# Editing a minibinder against a head decoration protein

The only tryptophan in this target, a head decoration protein from Eubacteriales, lies in a loop near its N-terminus. That loop and the C-terminal tail made up much of the site facing a helical minibinder of 77 residues.

Target sequence: MSFIGAAQRGQAYAPGWFLANNGDCTRETRQIARAGAETGENGRKYVKTGTVYPANDETAEGVVYENVDVTTGDMPGSVVTKGEVYEDRLPVAITEAAKTALTGKGFTFKAAPAVTRPY

Starting binder: SMYLVRKQAKRFFKRNGKFSENQRRIAIWAYETINRLADQGKYKKISEEKQQKVVKWVIADPMWTEDEILEILIKLQ

In silico complex, binder last:
């Protein structure tokens, strides 16, 4: 069973929560660096969904799709490489340099609509 | 178990029409969350009909957190 329970259990939101257009996107597997990853629950290290990849600067190539558990080292992870992104949903504000780089790679950025909850 | 989750999702897709790939991933995530919270004893298990209603809401607004899903499950129990 290829269940990635630790990474999935660490996600507060559904997959593709930062994507517009019903989550329509292109995803590719990329090597996700352990360096700089946040320490989460139980001492494990994660690169979180919505993180600009590989860095939040002019080198940006995409946005991490799902949490990646990098406790033991660099790990393959799913990265969005094209799509419509709700900019204000990203957990760390995207820099203008990163946004420019990603726009050149087929991203568009927009404001998220108001969120409505049943009770 | 993921086996049960995938069967629940398959019935949901059959009954409720076409969904995008990401919407299908959201449904699976939602069923896993619903089942896991019940297994943890955090709410009393609800009917499949009510579960499908919750999954439809999560697909419509993927910004639902696990805590918000639990809150609704408790109201539906």

Every structure and effect described here came from computational prediction, and none was confirmed by experiment. Each variant was built from the best design so far, called the reference, and compared with it.

## Tryptophan 64 to valine

Trp64, in the binder loop between helices 3 and 4, rested against the target's Arg117 and Pro118. With valine there, the complex was predicted to bind less tightly than the reference, and the edit was dropped. The model could not place this variant reliably. Valine, short and branched near the backbone, may have fitted the loop poorly.

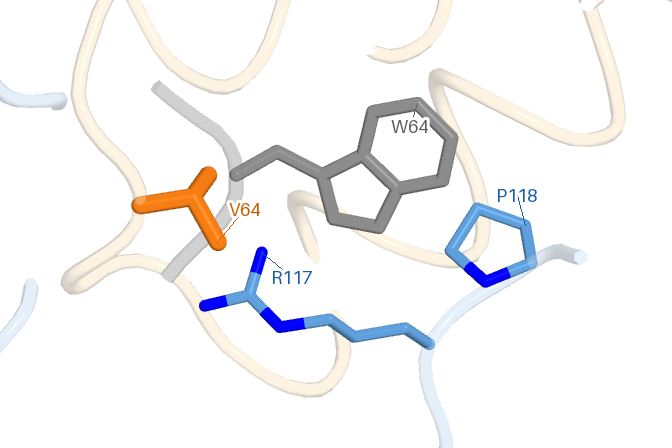
Tryptophan 64 to valine near target Arg117 and Pro118, with the old side chain gray, the new one orange and target residues blue. Here and below, any dashes link polar atoms that lie close in one sampled model; some don't hold up in repeat predictions, and the text doesn't count them.

## Tryptophan 29 to alanine

Trp29, on binder helix 2, lay across the target's Tyr13, Ala14 and Pro15. As a result of the edit to alanine, much predicted affinity was lost, so tryptophan stayed. No dependable binding arrangement emerged, probably because a methyl group could not replace the broad ring covering this nonpolar patch.

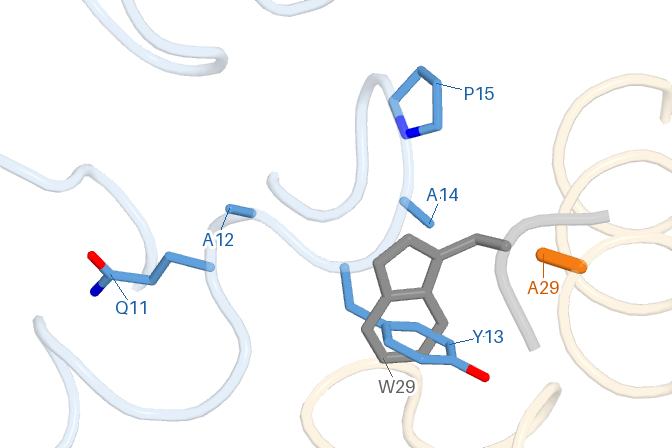
Tryptophan 29 to alanine beside target residues Gln11 through Pro15.

## Asparagine 22 to histidine and threonine 65 to serine

The binder's Asn22, on helix 2, touched target Gly23 and hydrogen-bonded to target Tyr65, while its loop residue Thr65 met target Tyr13. The two edits boosted predicted affinity and entered the reference.

His22 kept the hydrogen bond and packed against target Gly16, Gly23 and Tyr65, although binder Arg25 left that tyrosine. Ser65 still met Tyr13. A flat, polar ring plausibly suited the glycine-lined surface, but neither edit was tested alone.

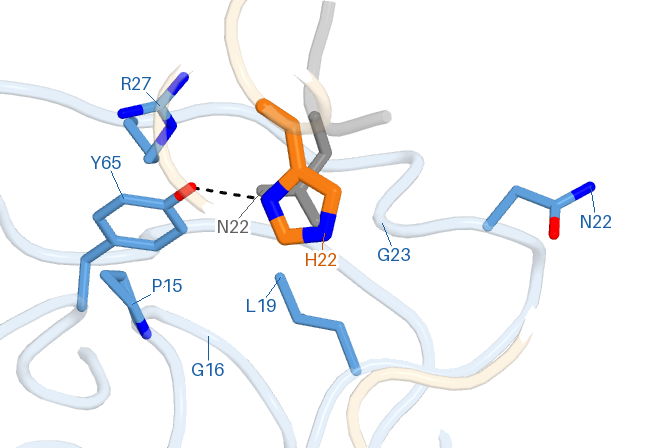
Asparagine 22 to histidine among target residues including Gly16, Gly23 and Tyr65.

## Methionine 63 to serine

Met63, in the binder loop, contacted the target's Trp17, Arg89 and Val115. The serine variant was predicted to bind far more tightly and became the reference.

Ser63 stayed against Trp17 and hydrogen-bonded to target Arg117 through both backbone and side chain. Binder Arg25 also settled onto target Pro15 and Tyr65. A small hydroxyl-bearing residue probably let the loop sit closer while pairing with the tail.

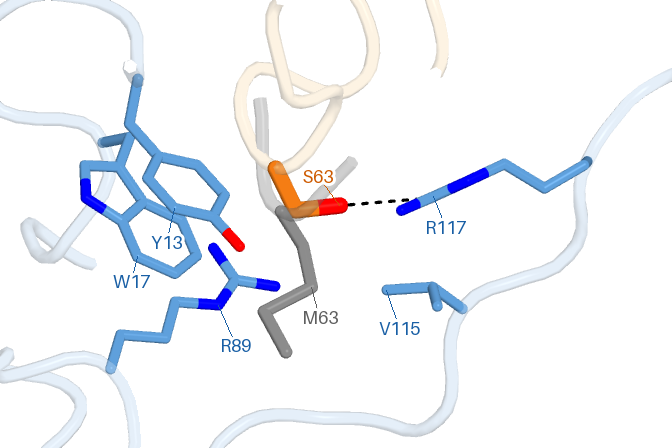
Methionine 63 to serine near target Trp17, Arg89, Val115 and Arg117.

## Glutamate 32 to leucine and tryptophan 64 to methionine

Glu32, on binder helix 2, had no stable partner, and Trp64 lay on target Arg117 and Pro118. With both replaced, computed affinity fell sharply, and the variant was discarded.

Leu32 found no partner either, Met64 moved to target Tyr119, and binder Arg25 lost target Pro15. Leaving Arg117 may have been costly, though either edit could have been responsible.

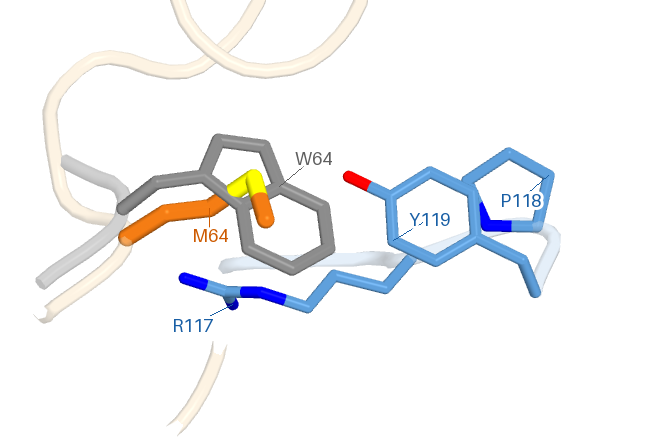
Tryptophan 64 to methionine beside target Arg117, Pro118 and Tyr119.

## Threonine 33 to valine and tryptophan 64 to leucine

Thr33, on binder helix 2, made no lasting target contact, while Trp64 still covered target Arg117 and Pro118. These edits raised predicted affinity, and both were carried forward.

Val33 had no regular partner at this stage, and Leu64 stayed on Arg117. Leucine may have fitted the arginine's hydrocarbon stem, and valine generally suits a helix slightly better than threonine. Their contributions could not be separated.

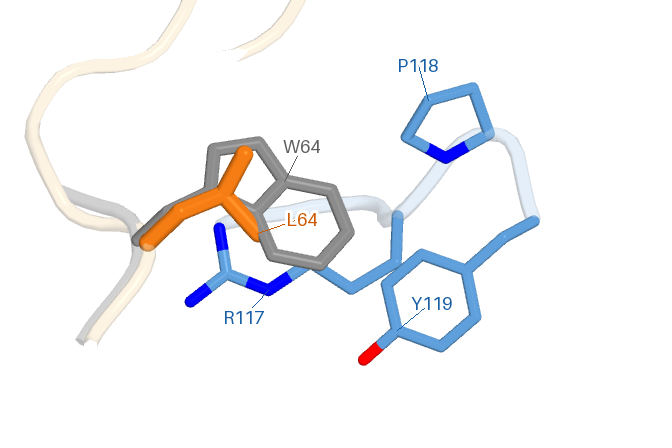
Tryptophan 64 to leucine beside target Arg117, Pro118 and Tyr119.

## Glutamate 66 to serine

Glu66, at the start of binder helix 4, touched target Ala12 and formed a backbone-to-backbone hydrogen bond with it. The complex with serine was modelled as tighter and became the reference.

Ser66 preserved those contacts and added a hydrogen bond to the Ala12 backbone, a natural role for a short hydroxyl side chain. The binder also shifted, bringing its Ser65 into a hydrogen bond with target Gln11 and its Leu64 against target Tyr119. Both the added bond and the reseating probably helped.

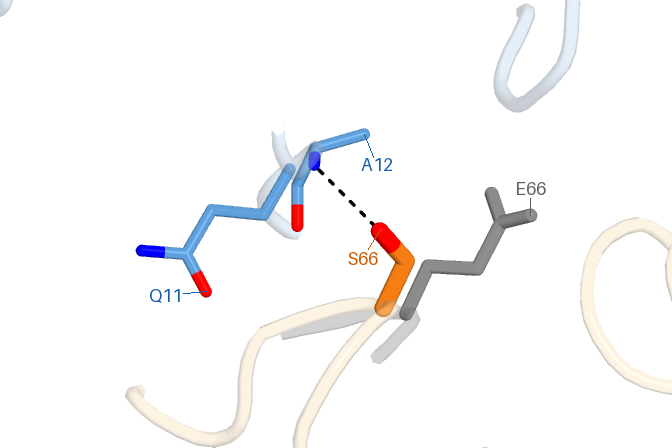
Glutamate 66 to serine next to target Gln11 and Ala12.

## Isoleucine 26 to leucine

Ile26, on binder helix 2, sat against target Ala14. The edit to leucine cost a great deal of predicted affinity and was not kept.

Leu26 only grazed Ala14 and Pro15. Binder Pro62 and Ser63 also came off target Trp17, and binder Ile72 off target Tyr119. Because the two side chains are isomers, shape was the likely cause, with a local misfit unsettling distant contacts.

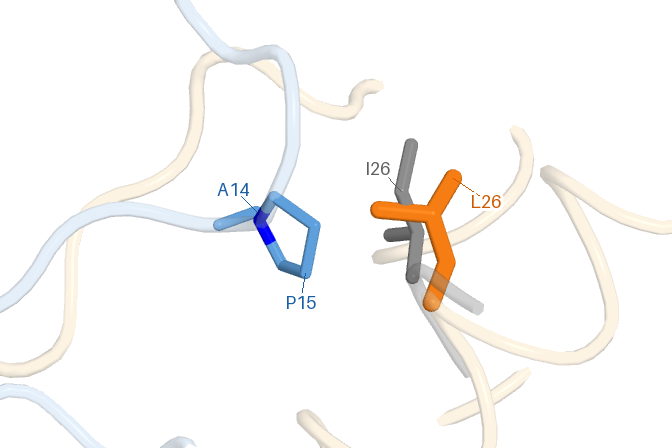
Isoleucine 26 to leucine facing target Ala14 and Pro15.

## Tryptophan 29 to phenylalanine and glutamate 68 to serine

Binder Trp29 now covered target Ile4 and Ala12 through Pro15, and Glu68, on helix 4, formed a salt bridge with target Arg117. The pair of edits compromised predicted affinity and was set aside.

Phe29 retained the tryptophan's partners and added target Phe3, but Ser68 scarcely reached the target, and binder Asp61 lost its own bridge to Arg117. The missing charge pairing was a plausible cause, although the smaller ring may have contributed.

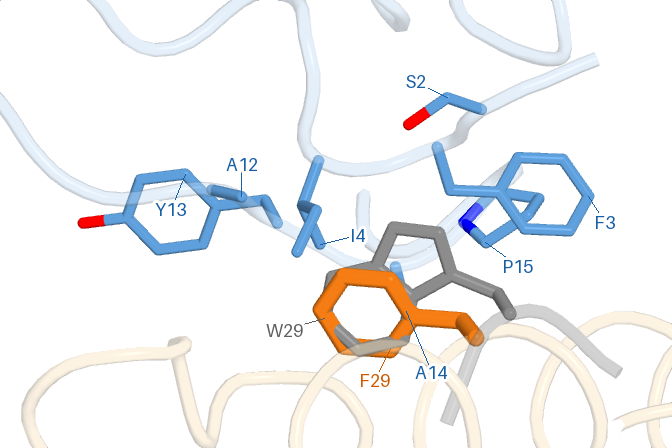
Tryptophan 29 to phenylalanine near target Phe3, Ile4 and Ala12 through Pro15.

## Valine 33 to isoleucine

Binder Val33 had by now come to rest on target Ile4. The isoleucine variant was predicted to bind about as tightly as the reference, which stood. Ile33 met the same partner, so its extra carbon apparently added little.

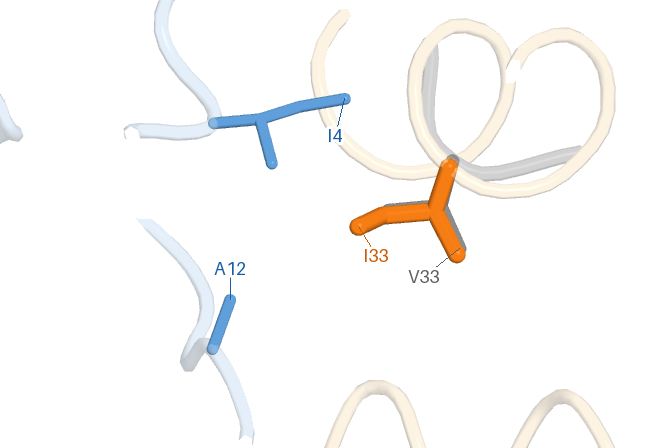
Valine 33 to isoleucine near target Ile4 and Ala12.

## Isoleucine 26 to tyrosine and glutamine 40 to methionine

On binder helix 2, Ile26 contacted target Ala14, and Gln40 brushed target Ala6. These edits brought a large loss of computed affinity and were dropped.

Tyr26 still reached Ala14, while Met40 had no consistent partner. Binder Arg25 approached the similarly charged target Arg27, and binder Ser65 lost its hydrogen bond to target Gln11. The leucine result suggested another misfit at position 26, without excluding an effect of Met40.

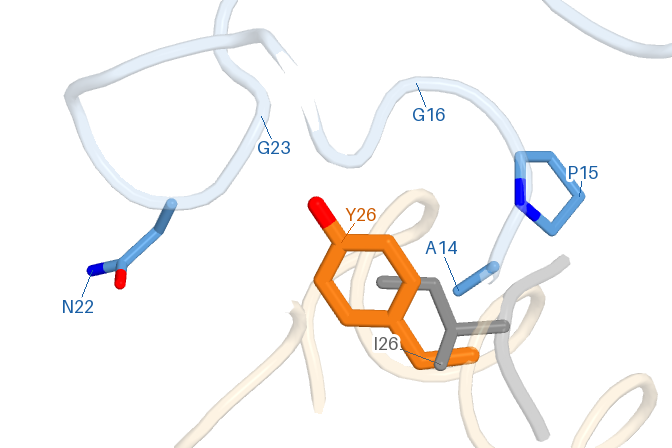
Isoleucine 26 to tyrosine near target Ala14, Pro15, Gly16, Asn22 and Gly23.

## Glutamate 32 to glutamine

Binder Glu32 lay in marginal contact with target Met1 through Ile4. Glutamine left predicted affinity essentially unchanged and was not adopted. Gln32 had no steady partner, and some contacts around the binder loop lapsed without evident cost. The negative charge appeared dispensable.

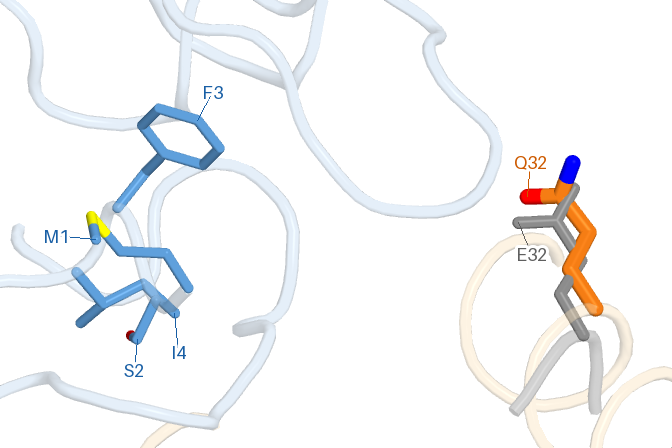
Glutamate 32 to glutamine near target Met1 through Ile4.

## Aspartate 67 to asparagine

Asp67, on binder helix 4, leaned on target Gln11. The complex with asparagine was modelled as about equally tight, so aspartate remained. Asn67 hydrogen-bonded to Gln11 and reached target Ala7, while binder Glu71 replaced Leu64 against target Tyr119. These changes may have balanced out.

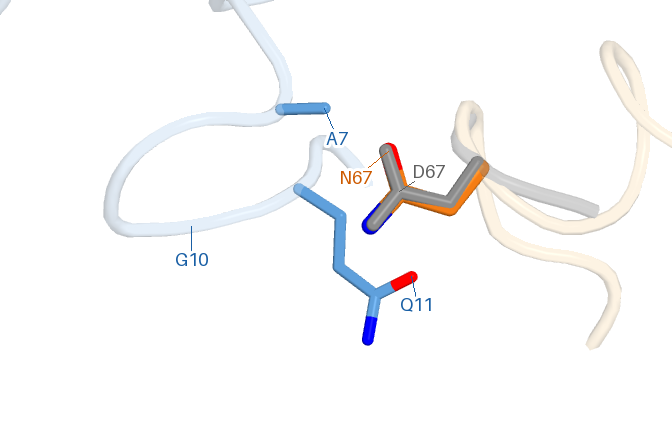
Aspartate 67 to asparagine near target Ala7, Gly10 and Gln11.

## Methionine 2 to arginine

Met2, on binder helix 1, touched the target's Met1. With arginine, predicted affinity was neither clearly gained nor lost, and the reference held. Arg2 merely skimmed target Phe3, suggesting that this meeting of chain ends mattered little.

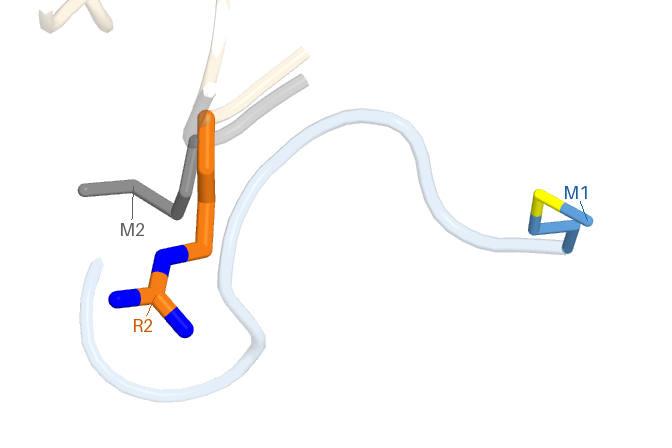
Methionine 2 to arginine beside target Met1.

## Glutamate 32 to tyrosine

Binder Glu32 again began at the fringe of the target's N-terminus. The edit to tyrosine reduced predicted affinity and was discarded.

Tyr32 gained contacts with target Gln8 and Arg9, but binder Ser65 lost target Gln11, and Ser66 lost its added bond to the target Ala12 backbone. The ring may have drawn the N-terminal segment into a less favorable arrangement.

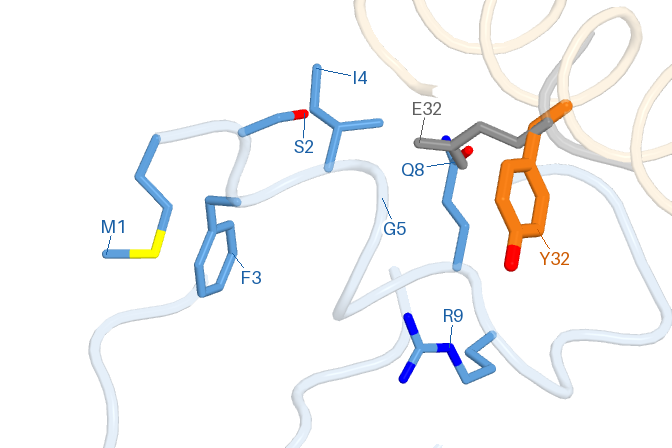
Glutamate 32 to tyrosine near target Met1 through Gly5, Gln8 and Arg9.

## Serine 63 to glutamine and isoleucine 72 to glycine

Binder Ser63 touched target Trp17 and bonded to Arg117, while Ile72, on helix 4, lay against target Tyr119. This variant was predicted to bind far less tightly and was not retained.

Gln63 hydrogen-bonded to target Arg89 instead, and Gly72 hardly met Tyr119. Binder Pro62 left Trp17, and Ile26 left target Ala14. The longer side chain may have displaced the loop, while glycine could have weakened helix 4.

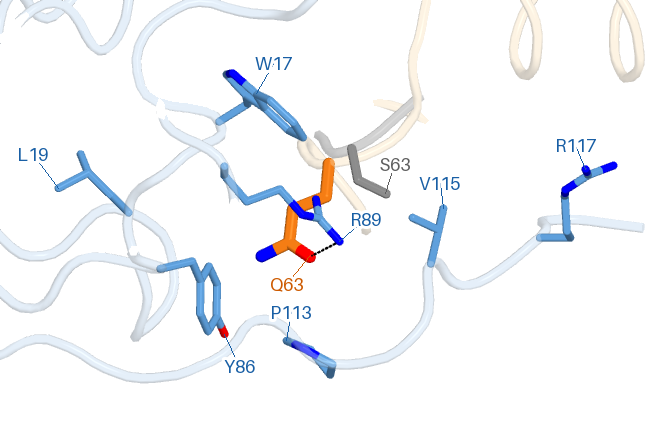
Serine 63 to glutamine among target residues including Trp17, Arg89 and Arg117.

## Serine 63 to methionine

Restoring the binder's original methionine tested Ser63, with its contacts to target Trp17 and Arg117, on its own. Much predicted affinity was lost, so serine stayed.

Met63 touched Trp17 and Arg89 but made no hydrogen bond to Arg117. The binder shifted and its Pro62 left Trp17, supporting the inference that this spot favored a small polar residue.

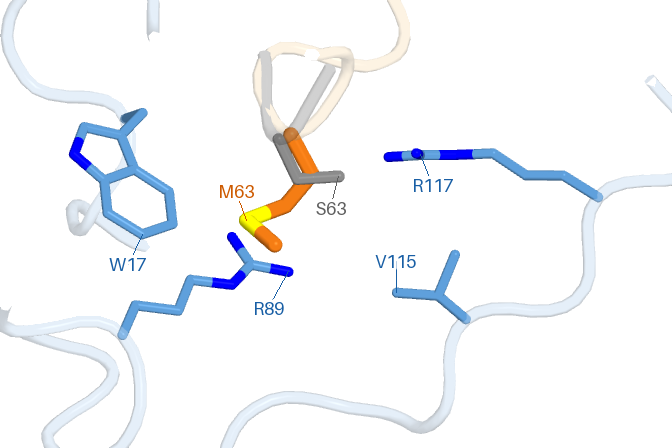
Serine 63 to methionine near target Trp17, Arg89, Val115 and Arg117.

## Serine 63 to asparagine

Binder Ser63, lodged by target Trp17 and Arg117, was next exchanged for asparagine. This edit severely compromised predicted affinity and was dropped.

Asn63 kept Trp17 and the backbone bond to Arg117, but its side chain bonded to target Arg89. Binder His22 and Ile26 lost packing on the target's loops. Polarity alone seemed insufficient, and serine's small size probably mattered too.

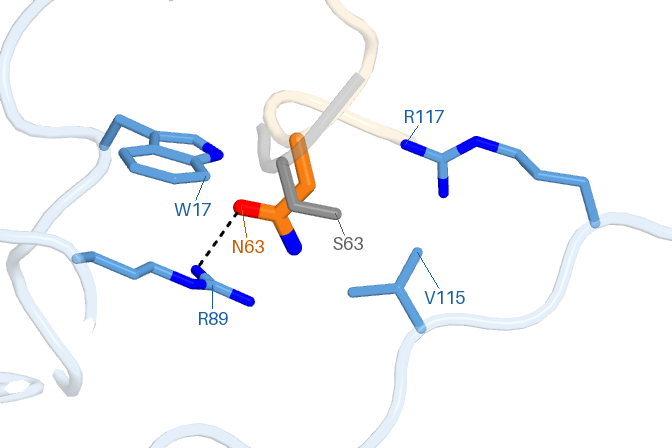
Serine 63 to asparagine near target Trp17, Arg89, Val115 and Arg117.

## Glutamate 21 to arginine and serine 65 to leucine

Glu21, on binder helix 2, formed a salt bridge with target Arg27, and binder Ser65 touched target Tyr13 and hydrogen-bonded to Gln11. The complex with both edits was predicted to be much weaker, and the reference stood.

Arg21 placed a positive charge beside Arg27, and Leu65 kept only Tyr13. Binder Ser66 also lost its added bond to target Ala12. Charge repulsion and lost hydrogen bonds could each have contributed.

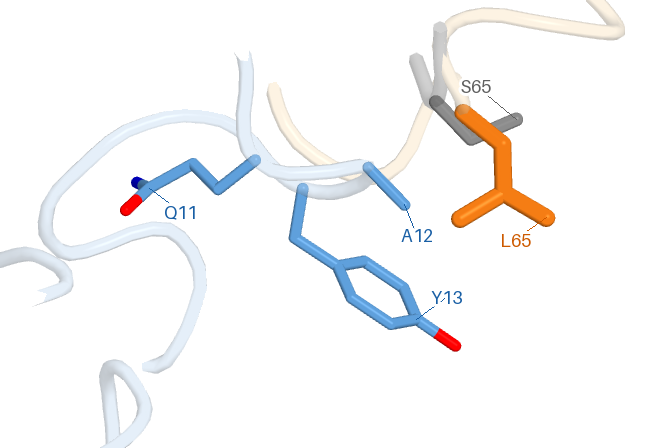
Serine 65 to leucine beside target Gln11, Ala12 and Tyr13.

## What this target wants from a binder

The best design carried His22, Val33, Ser63, Leu64, Ser65 and Ser66. Its interface was modelled with confidence, and it was predicted to bind far more tightly than the starting binder.

Final binder: SMYLVRKQAKRFFKRNGKFSEHQRRIAIWAYEVINRLADQGKYKKISEEKQQKVVKWVIADPSLSSDEILEILIKLQ

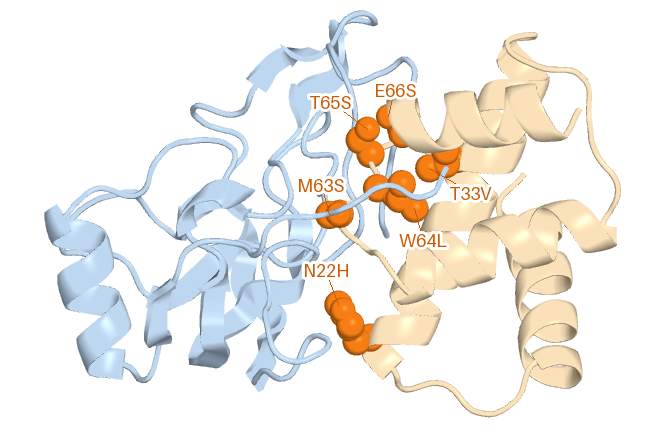
The whole final complex, with the target pale blue, the binder pale orange and side chains that differ from the start as orange spheres.

On binder helix 2, the predictions favored a broad aromatic at 29 over target Ala12 through Pro15, and isoleucine at 26 against target Ala14. Around the binder loop, they favored serine at 63 for target Arg117 and at 66 for the target Ala12 backbone, each supported by a single edit.

Evidence from paired edits was less direct. It favored histidine at 22 against the target's glycines and Tyr65, leucine at 64, a small hydroxyl at 65, and acids at 21 and 68 facing target Arg27 and Arg117. Binder positions 2, 33 and 67 tolerated the alternatives tried.

The predictions argued against larger residues at 63, alanine at 29, reshaping 26, valine at 64 and tyrosine at 32. A new contact was no assurance of tighter predicted binding when it came at the expense of the existing fit.